# Reading a minibinder's interface with a GAF domain protein

The target was a GAF domain-containing protein from Halalkalibacterium halodurans, and the starting design was a 94-residue minibinder.

Target sequence: MDKSQILDELRLQIGCVPDSASTLTDFYAGIVQVLTDPLDDLCAAIFLTSANAFHKIVSEGGVPFTDQVRFGESLLSVVAIRGKLQCFFTSQDQTIISPFYNGHHLIGQLVIVVQASRYKVTEEDLIFVREVSRFIENQHIKYETMF

Starting design: NEDEEEDEDFDEEDEEIIAEIGDSLVEILKEIFKLVEENPNDPEKQKLAKDFFGWMDLYFEEEDEFPNMSAEERIEFLERAEGHLEDFKAALAQ

Folding the sequences together gives this model.
């Protein structure tokens, strides 16, 4: 009930991020800020894919990854290989990793960490995170064409 | 209402077991990544990693279906997952 209202408000706020974002990095920063604003211990980050690593470009709170993560070292590589959103449930936390693409090219990954003691991640939450990733995919193209 | 009652009574134990499986899976995954990096020319270690990733893909597909499983199906799924993780732990210990 409160969760459904929170997700609806987040959808509205996510949709408004481009209005105040002048660069792609500003857009990413706005996304993670919106995602972590309603819950005080939610953490989020966006990693971008380079030739040999994943690079944390923006974050709010702590995610269990360094700023540069080499390929084949982490859950980020699991999601990159599988090509679809995965939530990793553990006794400490629940880590949602959702990839976003341009065609077949992996642009980056959205990471959200929810402490296991806080609440259980549900299908509704995963659907929402996938929607955010699709929104990022659509907006990324617009920022590229601004040049 | 029925979903809420079943989820609370049944989900708590299942959620704890899934979380414990998740702890084990993540730990083994870290070991598998290290094994592959440290042994790039060892075909047995490369095969162990490939087998783990193949099992992990199947595990996640079944985990997505967990809410739709019967109680008996859930028990069997969790027991199979625990068995596979024990096998991979043993293989990594050599």
């Amino acid at each position: 009930m409160d969760k459904s209202q929170i997700l609806d408000e987040l959808r509205l706020q996510i949709g408004c991020v481009p209005d105040s974002a002048s660069t792609l990095t500003d857009f990413y920063a706005g996304i993670v800020q919106v995602l972590t604003d309603p819950l005080d211990d939610l953490c989020a980050a966006i990693f971008l894919t380079s030739a040999n690593a994943f690079h944390k470009i923006v974050s709010e709170g702590g995610v269990p990854f360094t700023d540069q993560v080499r390929f084949g070292e982490s859950l980020l590589s699991v999601v990159a290989i599988r090509g679809k959103l995965q939530c990793f449930f553990t006794s400490q936390d629940q880590t949602i990793i959702s990839p976003f693409y341009n065609g077949h090219h992996l642009i980056g990954q959205l990471v959200i960490v929810v402490q296991a003691s806080r609440y259980k991640v549900t299908e509704e939450d995963l659907i929402f995170v996938r929607e955010v990733s699709r929104f990022i995919e659509n907006q990324h193209i617009k920022y590229e064409t601004m040049f | 209402n029925e979903d809420e009652e079943e989820d609370e009574d049944f989900d708590e134990e299942d959620e704890e077991i899934i979380a414990e499986i998740g702890d084990s899976l993540v730990e083994i995954l870290k070991e598998i990544f290290k094994l592959v990096e440290e042994n790039p020319n060892d075909p047995e270690k490369q095969k162990l990693a490939k087998d783990f990733f193949g099992w992990m893909d199947l595990y996640f597909e079944e985990e997505d279906e967990f809410p739709n499983m019967s109680a008996e199906e859930r028990i069997e799924f969790l027991e199979r997952a625990e068995g596979h993780l024990e096998d991979f732990k043993a293989a990594l210990a050599q």

All structures and changes in binding described here were computed, and none was measured.

Two binder helices met the target. On helix 1, E15 formed a salt bridge with target K120, while A19 and D23 touched the loop at target S91. Further along, binder L29 and F33 packed against target V78, and binder E37 paired with target R70.

On helix 2, M56 also touched target V78, and F60 lay against target R82, Q86 and F88. Binder D57 and E61 formed salt bridges with target R82 and K84, respectively, and binder E63 rested on target F89.

Each candidate was made from the incumbent, the best design so far, and compared with it. All edits were to the binder.

## 1. D57→S

With D57→S, computed binding went down sharply. The serine on helix 2 still hydrogen-bonded to target R82, but the salt bridge was gone. A neutral hydroxyl was probably a poor substitute for a carboxylate beside arginine.

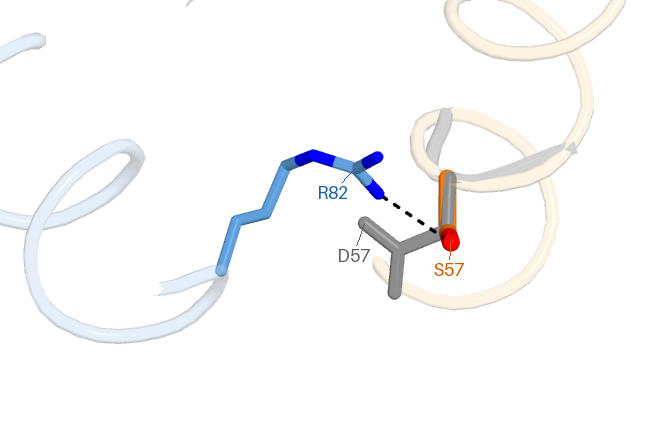
D57→S beside target R82, with the old side chain gray, the new one orange and target residues blue. In every panel, a dashed line is a polar contact in that particular model; a bond that most other predictions lack is treated as absent in the text.

## 2. D23→E and V26→L

The helix 1 pair D23→E and V26→L ranked worse. Leucine packed on target L75, which valine had only grazed, but glutamate lost the aspartate's hydrogen bonds to target S91. The binder shifted, gaining contacts with target F71, G72 and E73 while loosening others, including binder L29 on target V78. Neither edit could be blamed alone.

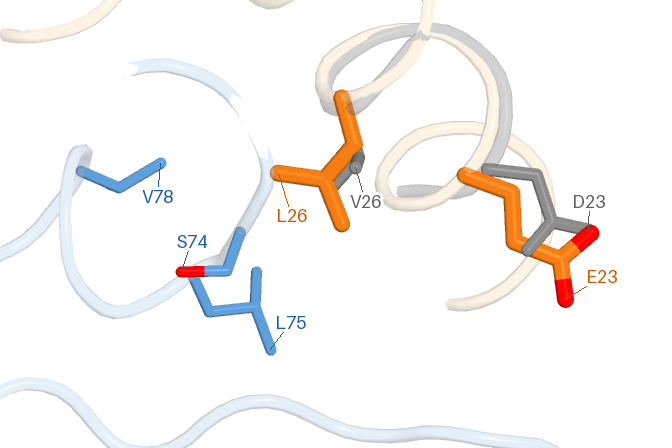
V26→L and D23→E near target S74, L75 and V78, with the old binder overlaid on the new pose.

## 3. V26→D and F33→I

Combining V26→D with F33→I was predicted to be strongly deleterious. No reliable binding arrangement emerged. Binder F33 had spanned target G72, E73, S74, S77 and V78, a surface isoleucine might cover less well. Placing a charge near hydrophobic target L75 could also have been costly.

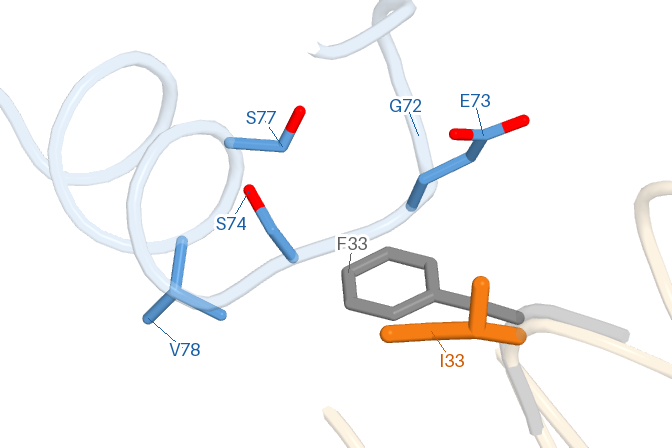
F33→I overlaid on the earlier pose, near target G72, E73, S74, S77 and V78.

## 4. E63→K

E63→K made the modelled interaction much weaker. Lysine packed on target F89 just as glutamate had, so the contacts did not explain the drop. The charge reversal on helix 2 may have mattered.

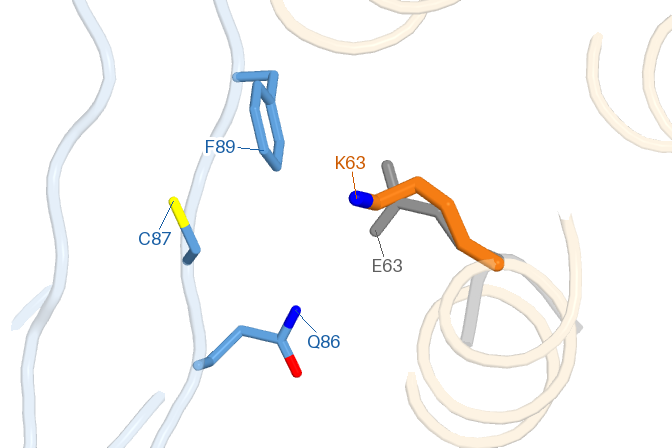
E63→K beside target Q86, C87 and F89.

## 5. E61→L

The E61→L candidate ranked far worse. Glutamate had paired with target K84, whereas leucine found no lasting partner. Two helix 1 contacts, with target T90 and S77, also disappeared. Losing the salt bridge was the likeliest cause.

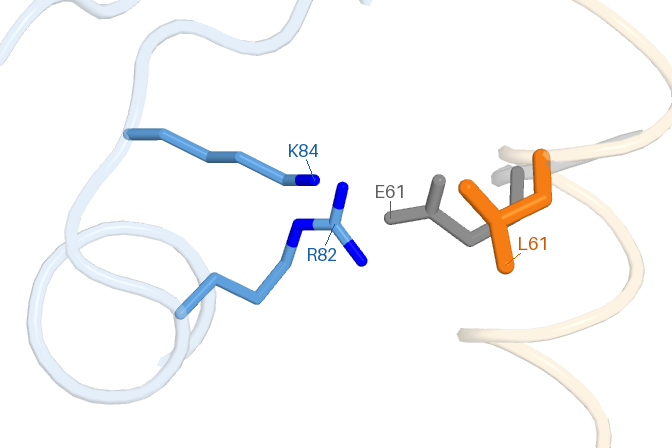
E61→L near target R82 and K84.

## 6. E63→D

Computed binding fell steeply with E63→D. The glutamate had packed on target F89, and with aspartate the binder could not be placed reliably. Negative charge alone was therefore insufficient. Together with the lysine result, this suggested that both length and charge mattered here.

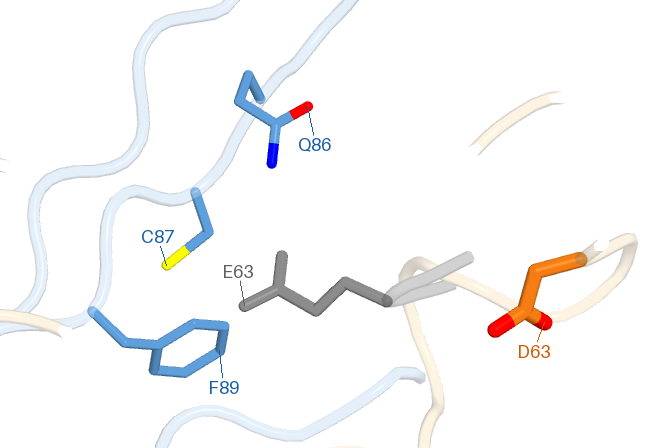
E63→D overlaid on the earlier pose, near target Q86, C87 and F89.

## 7. D57→Y

D57→Y was predicted to be highly deleterious. Tyrosine packed on target I81 and R82, and binder F53 gained contacts with target S77 and V78, although some helix 1 contacts were lost. Like serine, tyrosine gave up the salt bridge to target R82, and the added packing apparently could not repay that loss.

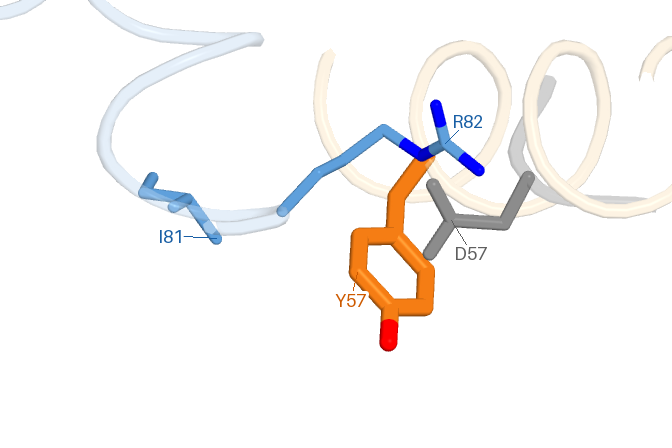
D57→Y beside target I81 and R82.

## 8. G22→L

With G22→L, computed binding went up, and this candidate became the incumbent. Glycine on helix 1 had only brushed target F89 and T90. Leucine packed on target L75 and F88, plausibly filling hydrophobic space that glycine left empty. Leucine also generally favors a helix more than glycine does.

The binder shifted, bringing its L29 against target G72. Binder K30 gained a backbone hydrogen bond to that glycine and packed on target E73. In exchange, contacts with target S91 and packing on target K120 were lost.

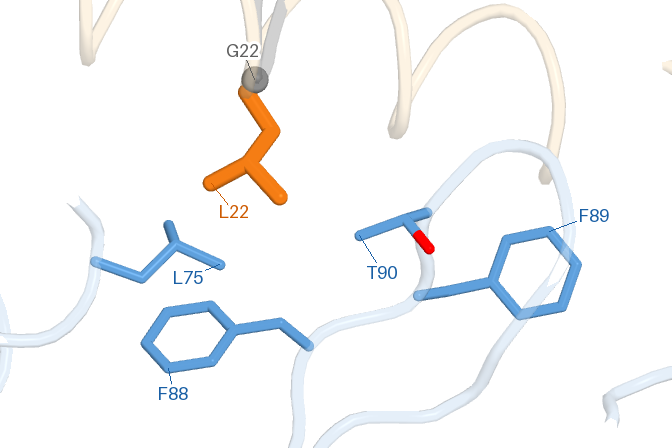
G22→L among target L75, F88, F89 and T90, with the old binder overlaid on the new pose.

## 9. E15→V and D23→E

Together, E15→V and D23→E ranked far worse. The complex had no dependable pose. Valine could not keep the salt bridge to target K120, while binder D23 already lacked a steady partner in the incumbent. These contacts did not reveal which edit was responsible.

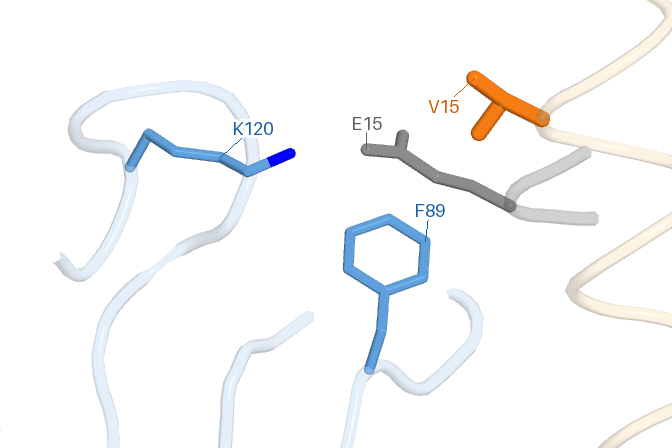
E15→V overlaid on the earlier pose, near target F89 and K120.

## 10. E61→G

The modelled interaction became far weaker with E61→G. In the incumbent, this glutamate bridged both target R82 and K84; without it, the binder's placement was uncertain. As with leucine, the missing charge was a likely cause, and glycine may also have loosened helix 2.

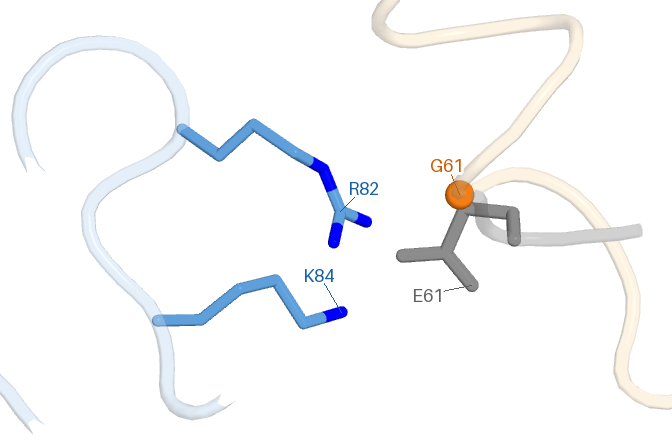
E61→G overlaid on the earlier pose, near target R82 and K84.

## 11. D7→E and D64→N

The pair D7→E and D64→N was predicted to be beneficial, and both edits entered the incumbent. Binder position 7 had no steady target contact before or after. On helix 2, asparagine kept the aspartate's hydrogen bond to target Q86, so that bond did not need a charge. Binder D57 gained a salt bridge to target K84, which may have helped, but neither edit could be credited separately.

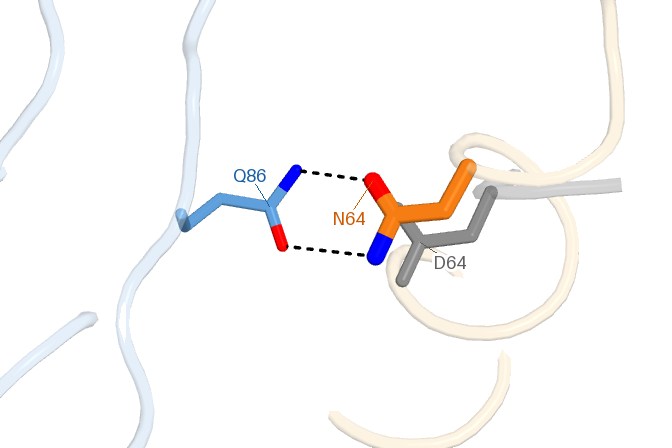
D64→N beside target Q86.

## 12. K30→R and E61→D

Computed binding dropped greatly with K30→R and E61→D. Both edits preserved charge, yet no trustworthy pose resulted. The shorter aspartate may have struggled to reach target R82 and K84, or arginine may have disturbed the lysine's fit against target E73.

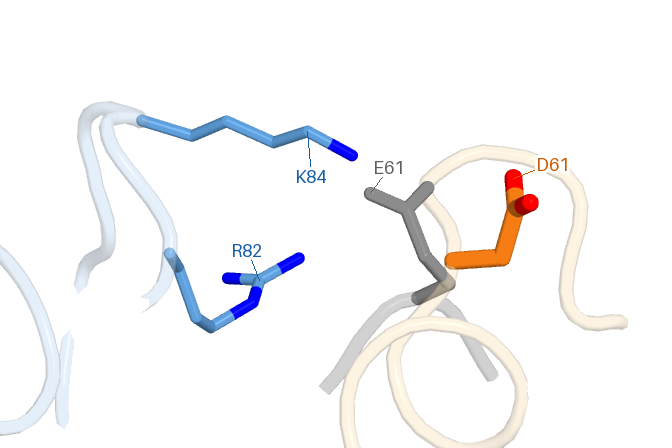
E61→D overlaid on the earlier pose, near target R82 and K84.

## 13. E15→Q

E15→Q was predicted to be roughly neutral, and the incumbent stayed. Glutamine gave up the salt bridge to target K120 and only skimmed target F89, while binder V26 lost its packing on target L75. This salt bridge thus seemed dispensable, so its loss alone was unlikely to explain candidate 9.

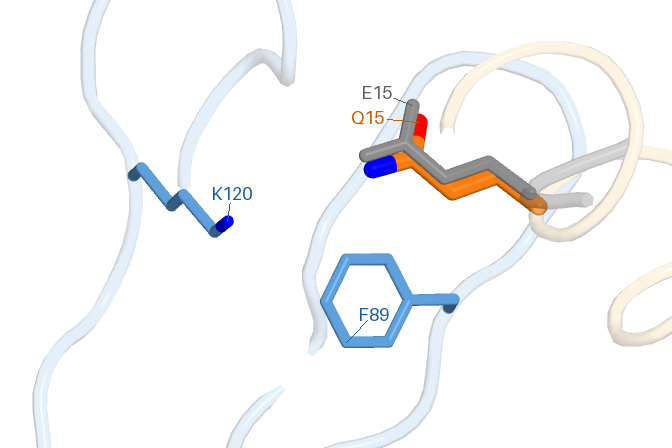
E15→Q near target F89 and K120.

## 14. I18→L

The I18→L candidate ranked about level with the incumbent and was not kept. On helix 1, leucine packed on target F89, which isoleucine had scarcely reached, but binder V26 came away from target L75. The gain and loss may have cancelled.

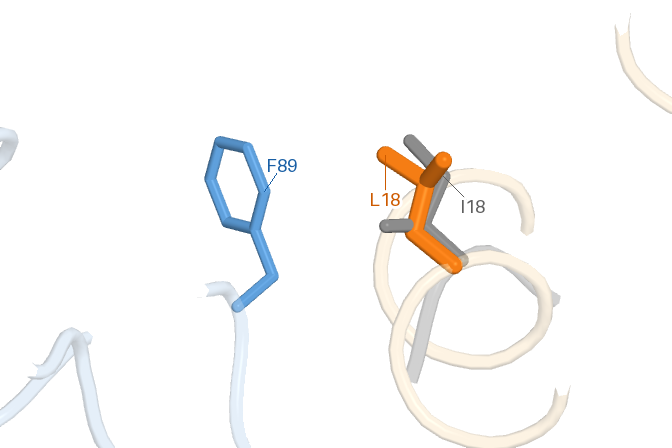
I18→L beside target F89.

## 15. K30→I and E63→D

K30→I with E63→D left the modelled interaction much weaker. No convincing pose was found. Binder K30 had packed on target E73, while binder E63 now only grazed target Q86 and C87. E63→D had been deleterious alone in the earlier prediction, so it could have sufficed here, leaving the effect of K30→I unknown.

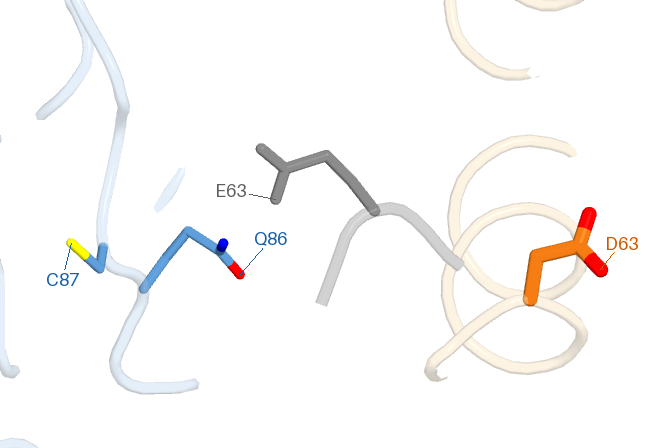
E63→D overlaid on the earlier pose, near target Q86 and C87.

## What the target wants from a binder

The best design was candidate 11, carrying D7→E, G22→L and D64→N. It ranked better than the start, and its interface was predicted with confidence.

Final design: NEDEEEEEDFDEEDEEIIAEILDSLVEILKEIFKLVEENPNDPEKQKLAKDFFGWMDLYFEEENEFPNMSAEERIEFLERAEGHLEDFKAALAQ

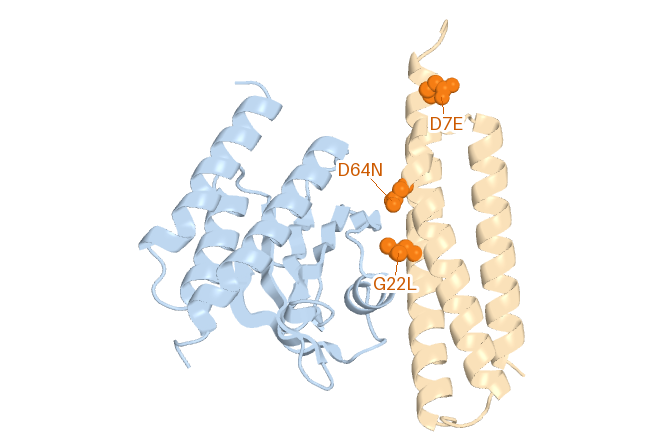
The final complex, with the target pale blue, the binder pale orange and side chains that differ from the start as orange spheres.

The predictions favored a hydrophobic center, with leucine at binder position 22 against target L75 and F88. Binder V26, F33, F53, M56 and F60 extended that packing across target L75, V78, I81 and F88, although none was tested alone.

Beside this center, the predictions favored acidic binder D57 and E61 facing target R82 and K84. Neutral replacements at either position ranked far worse, even when they added packing. Binder N64 supplied a polar partner for target Q86.

They also favored keeping glutamate at binder position 63, avoiding lysine and aspartate despite the modest contacts there. Binder position 15 tolerated glutamine, and position 18 tolerated leucine. The modelled interface rewarded filling the hydrophobic space at position 22 while preserving the acidic side chains of helix 2.